# Fitting a minibinder to the loops of a tyrosine phosphatase

The surface this binder covers consists mostly of loops, with acidic, aromatic and small side chains, bordered by arginine-bearing helices. It belongs to a protein-tyrosine-phosphatase from Propionibacteriaceae, and the sequence shown may be one domain of that protein.

Target: MGLDVVFLCLGNICRSPMGERVALSHVRDTPWAGLVRVTSAGASAEEEGNPMDPRARAALTGRGYDGHTAHVAHRITEAEARRADLIVAAERRHLTALERRGIDLSPDRAVLLTSYVPGARAGSPLPDPWYGAAADFEDTLSVLEAAMPAFLTDLGRRLGGGPRS

Starting binder, 81 residues: MDVIEKLPEGPVTMEEMREFVRKKAEYVREYPERARNFPELLEKGPDDFSDEEIEEIYRQAYYLFEGREITDEEHERNFRR

Structure prediction before any mutation:
Amino acid sequence: MGLDVVFLCLGNICRSPMGERVALSHVRDTPWAGLVRVTSAGASAEEEGNPMDPRARAALTGRGYDGHTAHVAHRITEAEARRADLIVAAERRHLTALERRGIDLSPDRAVLLTSYVPGARAGSPLPDPWYGAAADFEDTLSVLEAAMPAFLTDLGRRLGGGPRS
Amino acid sequence: MDVIEKLPEGPVTMEEMREFVRKKAEYVREYPERARNFPELLEKGPDDFSDEEIEEIYRQAYYLFEGREITDEEHERNFRR
């Protein structure tokens, strides 16, 4: 039995596909890589059908990540959200949107990306780079990378059967 | 605060909605294929939309976020002309 992980942002063209690509690259280096599936989705359909933002892809490829030219943005389905073992959201309001759709997001199933970032304030968002410049996409990528050690530790814990009573 | 960040509760003003349209139109003008969910943004300049057309774009954005149409009652509460 493995883990299904979904990165979630608003439009699924910037933050969540970047998170997906970064996570897949770092998961690849673990002994349990074959047990983890990582995908991404959006809280909104506003970009449905569109590829990854070109600036997001440029930031990824510039650091040696797969730019995922086949990416197709989509709004997360209720089935997708219910199947996910872990939803990693860019902002609290993305999780609130799922809750408004009647999806149970117990604390064990849904977290903010920044909860994996050392020193980040509780509840901090991963800011939306869409309105910014290339530097904002570089900042997003750096935060995603900073989250990976704790993220991988959490995945390993979940694969080991969760917290002991 | 961006219009999308205020969905679904608002309140969203006409001025904020016009700024959203302007920024979105600028983006899709550079990348026309990305207008698939707001094709009207390729049809005329961002400042050429009537108040009624801007309100319709707001209703469309709401639909794309919530997966359902906004009711007239909700629209009156959440959108400020």

All structures and binding effects here are computed, not measured. Each variant makes one substitution in the template, the best binder up to that point.

## 1. L64I

What is L64I likely to do to binding?

Result: Likely diminish it greatly. In the binder's third helix, L64 packs against target A45 and E46, while its backbone hydrogen-bonds to S44 and A45. With isoleucine, no reliable bound arrangement emerges. Branching at the β-carbon, next to the backbone, may obstruct this close approach.

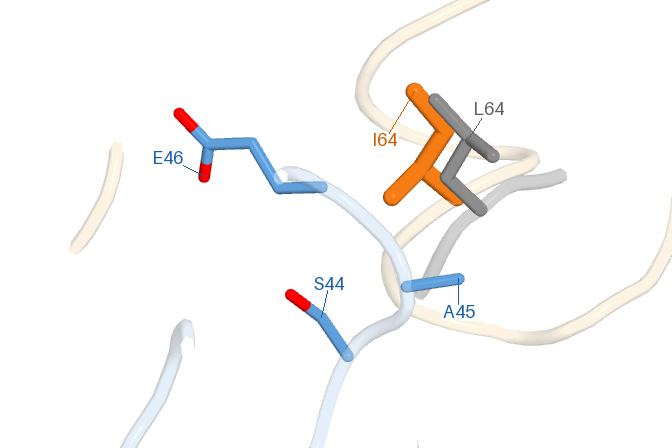
L64I beside target S44, A45 and E46, with the old side chain gray, the new one orange and target residues blue. In every panel, a dashed line is a polar contact in that particular model; some don't hold up in repeat predictions, and the text doesn't count them.

## 2. E66D

Is E66D likely to make the binder stickier?

Result: No, likely far less sticky. Binder E66, in the third helix, forms a salt bridge with target R100 and a backbone hydrogen bond to R75. Aspartate keeps only the bridge, and binder D2 and I4 lose contact with target Y131 and L10, respectively. Reaching R100 with a shorter acid may shift the whole binder.

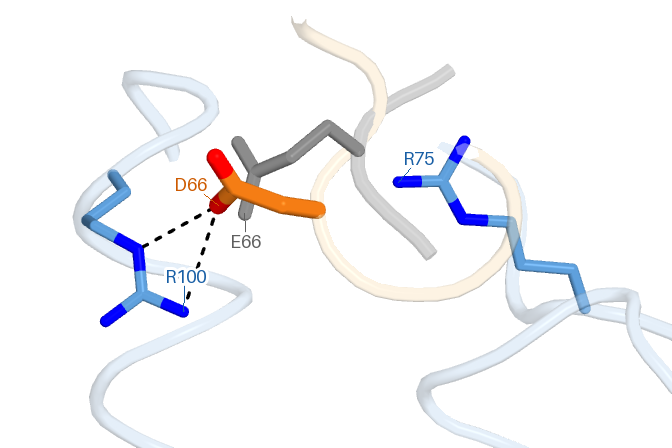
E66D with target R75 and R100.

## 3. Y27L

Is Y27L an upgrade over the template?

Result: No, it is a large predicted downgrade. From the first helix, binder Y27 packs on target W130 and hydrogen-bonds to D53. Leucine preserves the packing but has no hydroxyl for the bond. Binder R34 also trades its N50 contacts for salt bridges with target E47 and D53, which apparently cannot compensate.

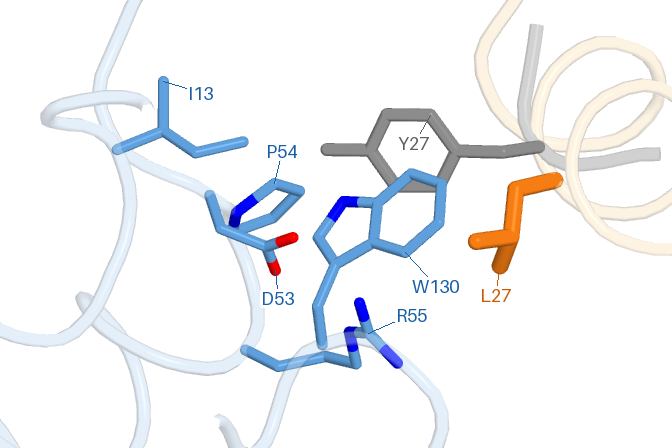
Y27L with target D53, R55 and W130.

## 4. N37L

Is N37L worth making?

Result: Probably not; binding is predicted to fall steeply. Binder N37, in a loop, hydrogen-bonds to the target backbone at E46 and E48. Leucine, similar in size, still rests against E46 but cannot make those bonds, and binder R34 and R36 lose contacts too. The amide probably helps anchor this loop.

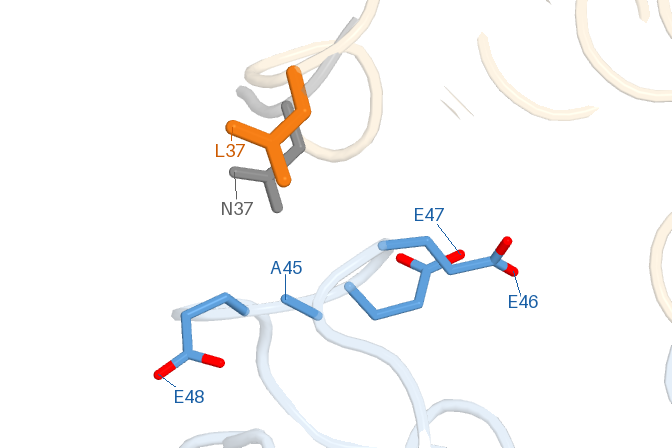
N37L with target A45, E46, E47 and E48.

## 5. E66Q

How is E66Q likely to affect binding?

Result: It likely weakens it severely. Glutamine has glutamate's length but lacks the charge for a salt bridge with target R100, and the modelled complex becomes uncertain. Together with E66D, this suggests that both charge and reach matter.

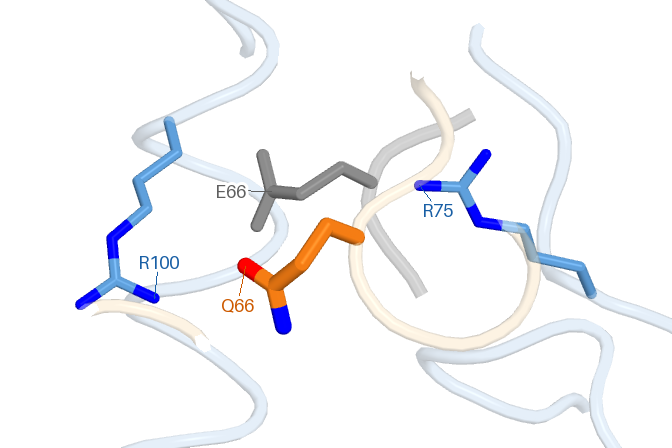
E66Q with target R75 and R100.

## 6. R36G

Should R36G make the binder grip more tightly?

Result: No, a much looser grip is expected. Binder loop residue R36 lies against target G49 and N50, hydrogen-bonding to the backbone of G49 and to N50. Glycine merely grazes N50, and binder R34 loses its hold there too. Removing the side chain probably costs both contacts and loop rigidity.

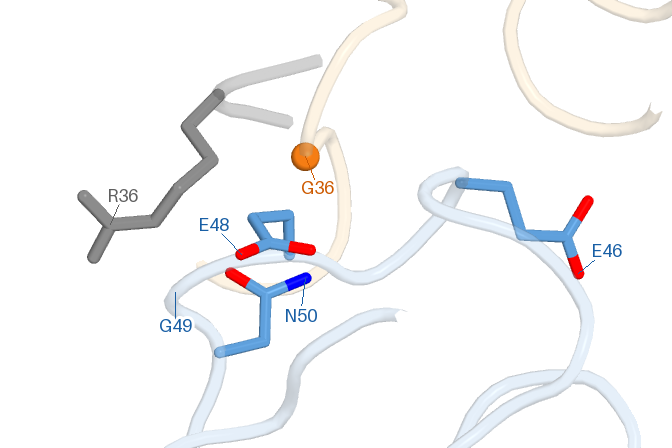
R36G with target E48, G49 and N50.

## 7. K24R

Does K24R improve on the template?

Result: No, it is a predicted step down. Binder K24, in the first helix, pairs with target E47 and packs on W130. Arginine does both and adds a salt bridge to E46. However, binder L64 loses its hydrogen bond to target S44, and R34 its packing on P54. The bulkier side chain may gain locally by displacing contacts elsewhere.

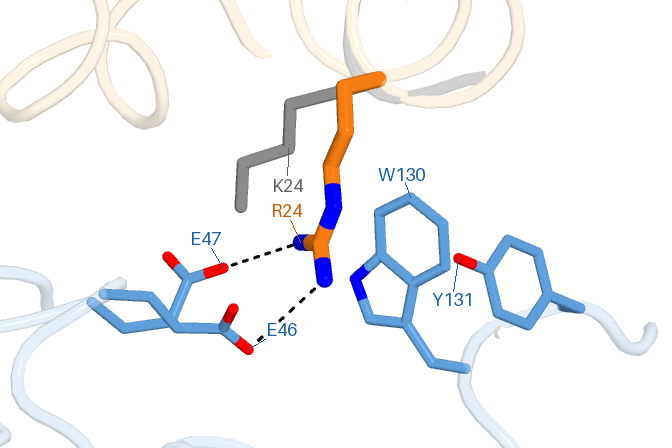
K24R with target E46, E47 and W130.

## 8. L64V

Is there a case for L64V?

Result: Probably not; a large loss of binding is predicted. Valine yields no trustworthy complex, so its contacts cannot be compared with leucine's. It shares isoleucine's β-branch, supporting the inference that this shape fits poorly against target S44 through E46.

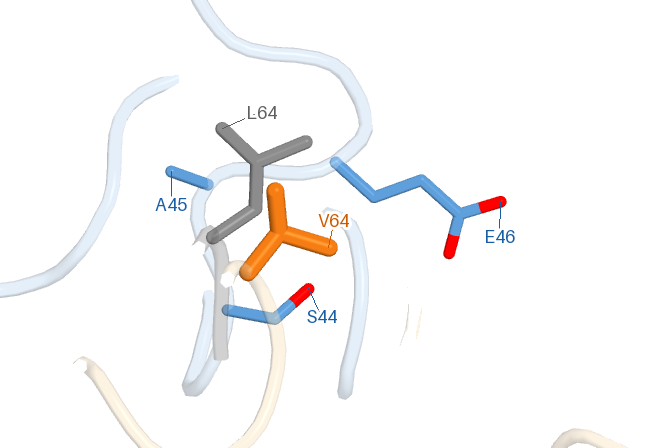
L64V with target S44, A45 and E46.

## 9. K24N

What should K24N do to binding?

Result: Likely reduce it sharply. Asparagine still packs on target W130 and adds a hydrogen bond to Y131, but gives up the E47 salt bridge. As with K24R, binder R34 leaves target P54. Lysine seems to supply the needed charge in a shape that leaves other contacts undisturbed.

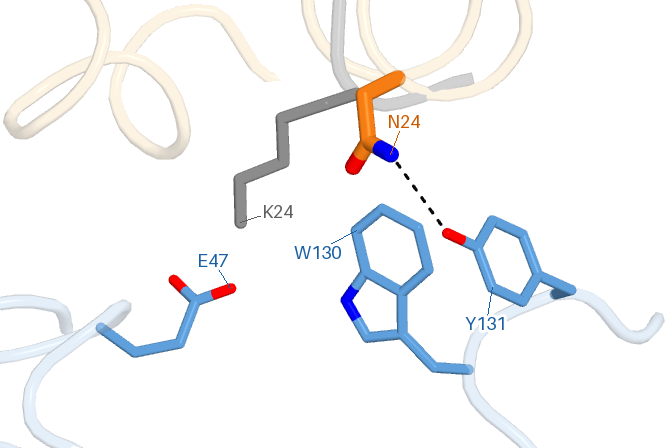
K24N with target E47, W130 and Y131.

## 10. F65L

Is F65L likely to make the binder stickier?

Result: Yes, likely stickier. In the third helix, binder F65 packs on target L10, S44 and A97. Leucine packs on A43 and S44 instead, keeping the backbone hydrogen bond to R75. The smaller hydrophobic side chain may seat more comfortably against this loop. Binder I4 gains a backbone hydrogen bond to target R93, though that also appears with Y27L and K24N and is unlikely to explain the gain alone. F65L joins the template.

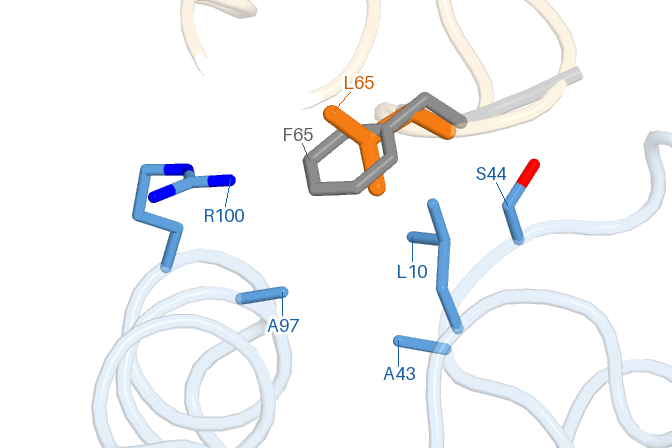
F65L with target L10, A43, S44 and A97.

## 11. R34K

Is R34K an upgrade?

Result: No, it is a major predicted downgrade. Binder loop residue R34 packs on target N50, P51 and P54 and hydrogen-bonds to N50 and the backbone of P51 and M52, but sits near the like-charged R57. Lysine retains the N50 and P51 packing and only the P51 bond. It plausibly keeps an awkward charge while losing interactions that offset it.

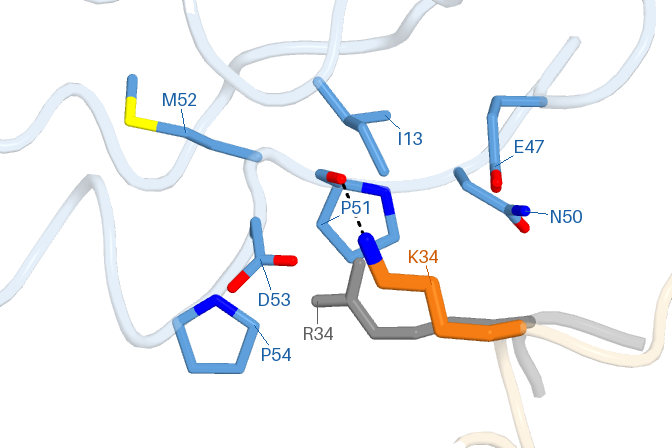
R34K with target N50, P51, M52 and P54.

## 12. I4V

Is I4V worth making?

Result: Not for binding; little change is expected. In the binder's N-terminal loop, either residue packs on target L10 and makes a backbone hydrogen bond to R93. Isoleucine's extra carbon seems dispensable. The template keeps I4.

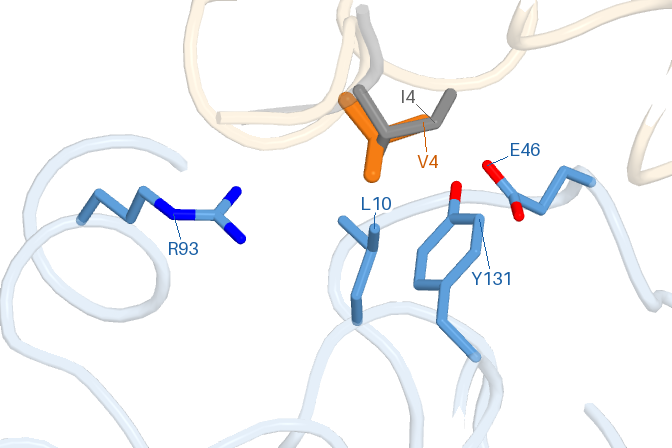
I4V with target L10 and R93.

## 13. L64I

What is L64I likely to do now that its neighbor is L65?

Result: Likely diminish binding greatly again. Leucine maintains its contacts with target S44, A45 and E46 in this template, whereas isoleucine gives no dependable placement. A smaller neighbor apparently does not make room for the β-branch.

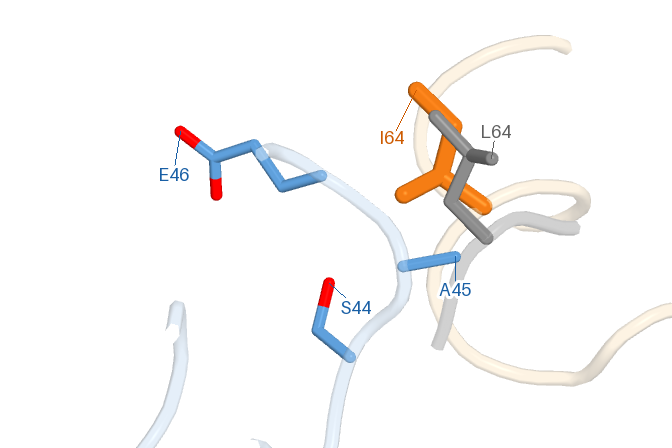
L64I with target S44, A45 and E46.

## 14. E33I

Is E33I likely to tighten binding?

Result: No, it likely loosens it considerably. At this binder loop position, glutamate and isoleucine both only brush target N50, so direct contacts do not explain the drop. Binder R34 loses its backbone hydrogen bond to N50, and Y27 its packing on target D53, hinting at a changed loop shape.

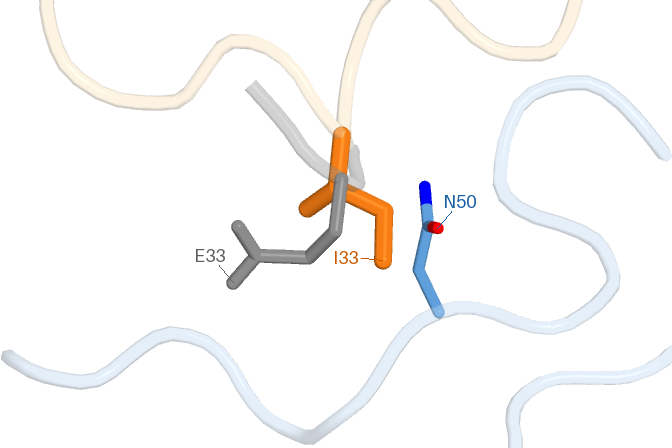
E33I with target N50.

## 15. R34M

Does R34M beat the template?

Result: Yes, it is a predicted upgrade. Methionine keeps the packing on target N50 and P51 and the backbone hydrogen bond to N50, and newly reaches the hydrophobic I13. It gives up the P54 contact and the bonds to P51 and M52, while binder R36 loses its bond to N50. Unlike arginine or lysine, it brings no positive charge toward target R57. That relief and the nonpolar packing probably outweigh the losses. R34M joins the template.

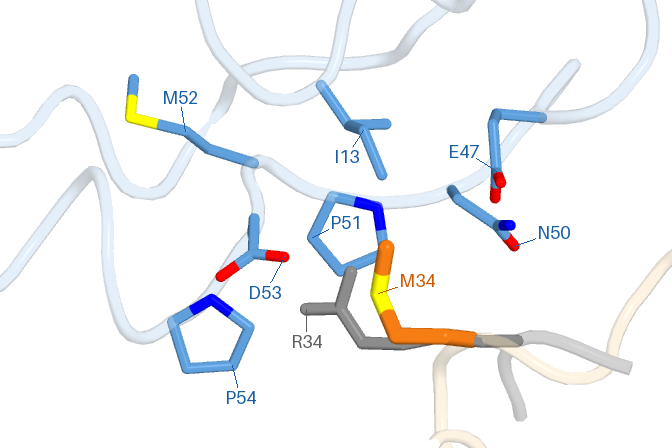
R34M with target I13, N50, P51 and M52.

## 16. R29Q

Is R29Q worth adopting?

Result: Not for binding; it is expected to stay about the same. Neither arginine nor glutamine at this position in the binder's first helix makes lasting contact with the target, which probably explains why the charge matters little. The template keeps R29.

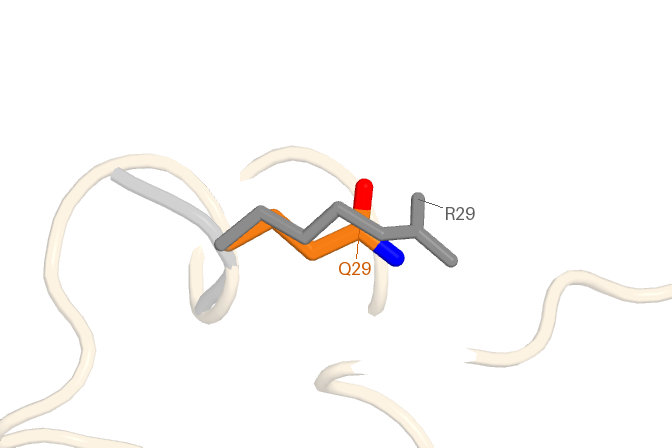
R29Q, with no target residue close enough to be drawn.

## What this target wants from a binder

The best design carries F65L and R34M, and its predicted binding is far better than the starting binder's, with a confidently modelled interface.

Final binder: MDVIEKLPEGPVTMEEMREFVRKKAEYVREYPEMARNFPELLEKGPDDFSDEEIEEIYRQAYYLLEGREITDEEHERNFRR

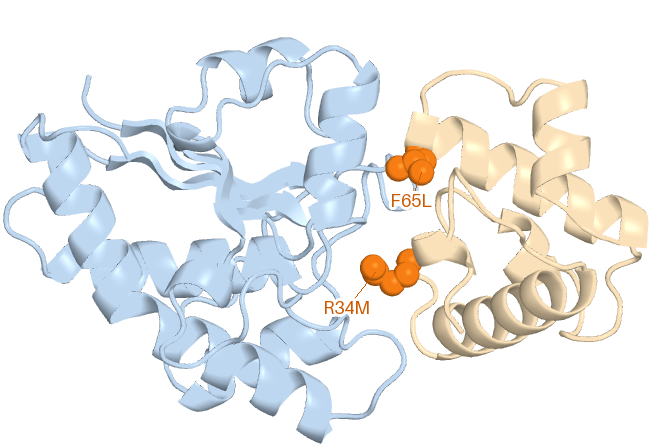
The final complex, with the target pale blue, the binder pale orange and the changed side chains as orange spheres.

The predictions favor a close fit along the target loop from A43 to P51. In the binder, that means leucine at both 64 and 65, an asparagine at 37 to hydrogen-bond to the target backbone, and an arginine at 36 against G49. Position 34 does best with methionine, a flexible, uncharged side chain that reaches target I13.

Around that loop, they favor binder K24 for target E46, E47 and W130, Y27 for D53 and W130, and the full-length acid E66 for R100. Binder position 4 accepts isoleucine or valine against target L10, and position 29 tolerates glutamine.

They argue against β-branched residues at binder position 64, shortening or neutralizing E66, replacing Y27 or N37 with leucine, and stripping R36 to glycine. Lysine at 34, isoleucine at 33, and arginine or asparagine at 24 are also disfavored. Even a new salt bridge can accompany weaker predicted binding when contacts elsewhere give way.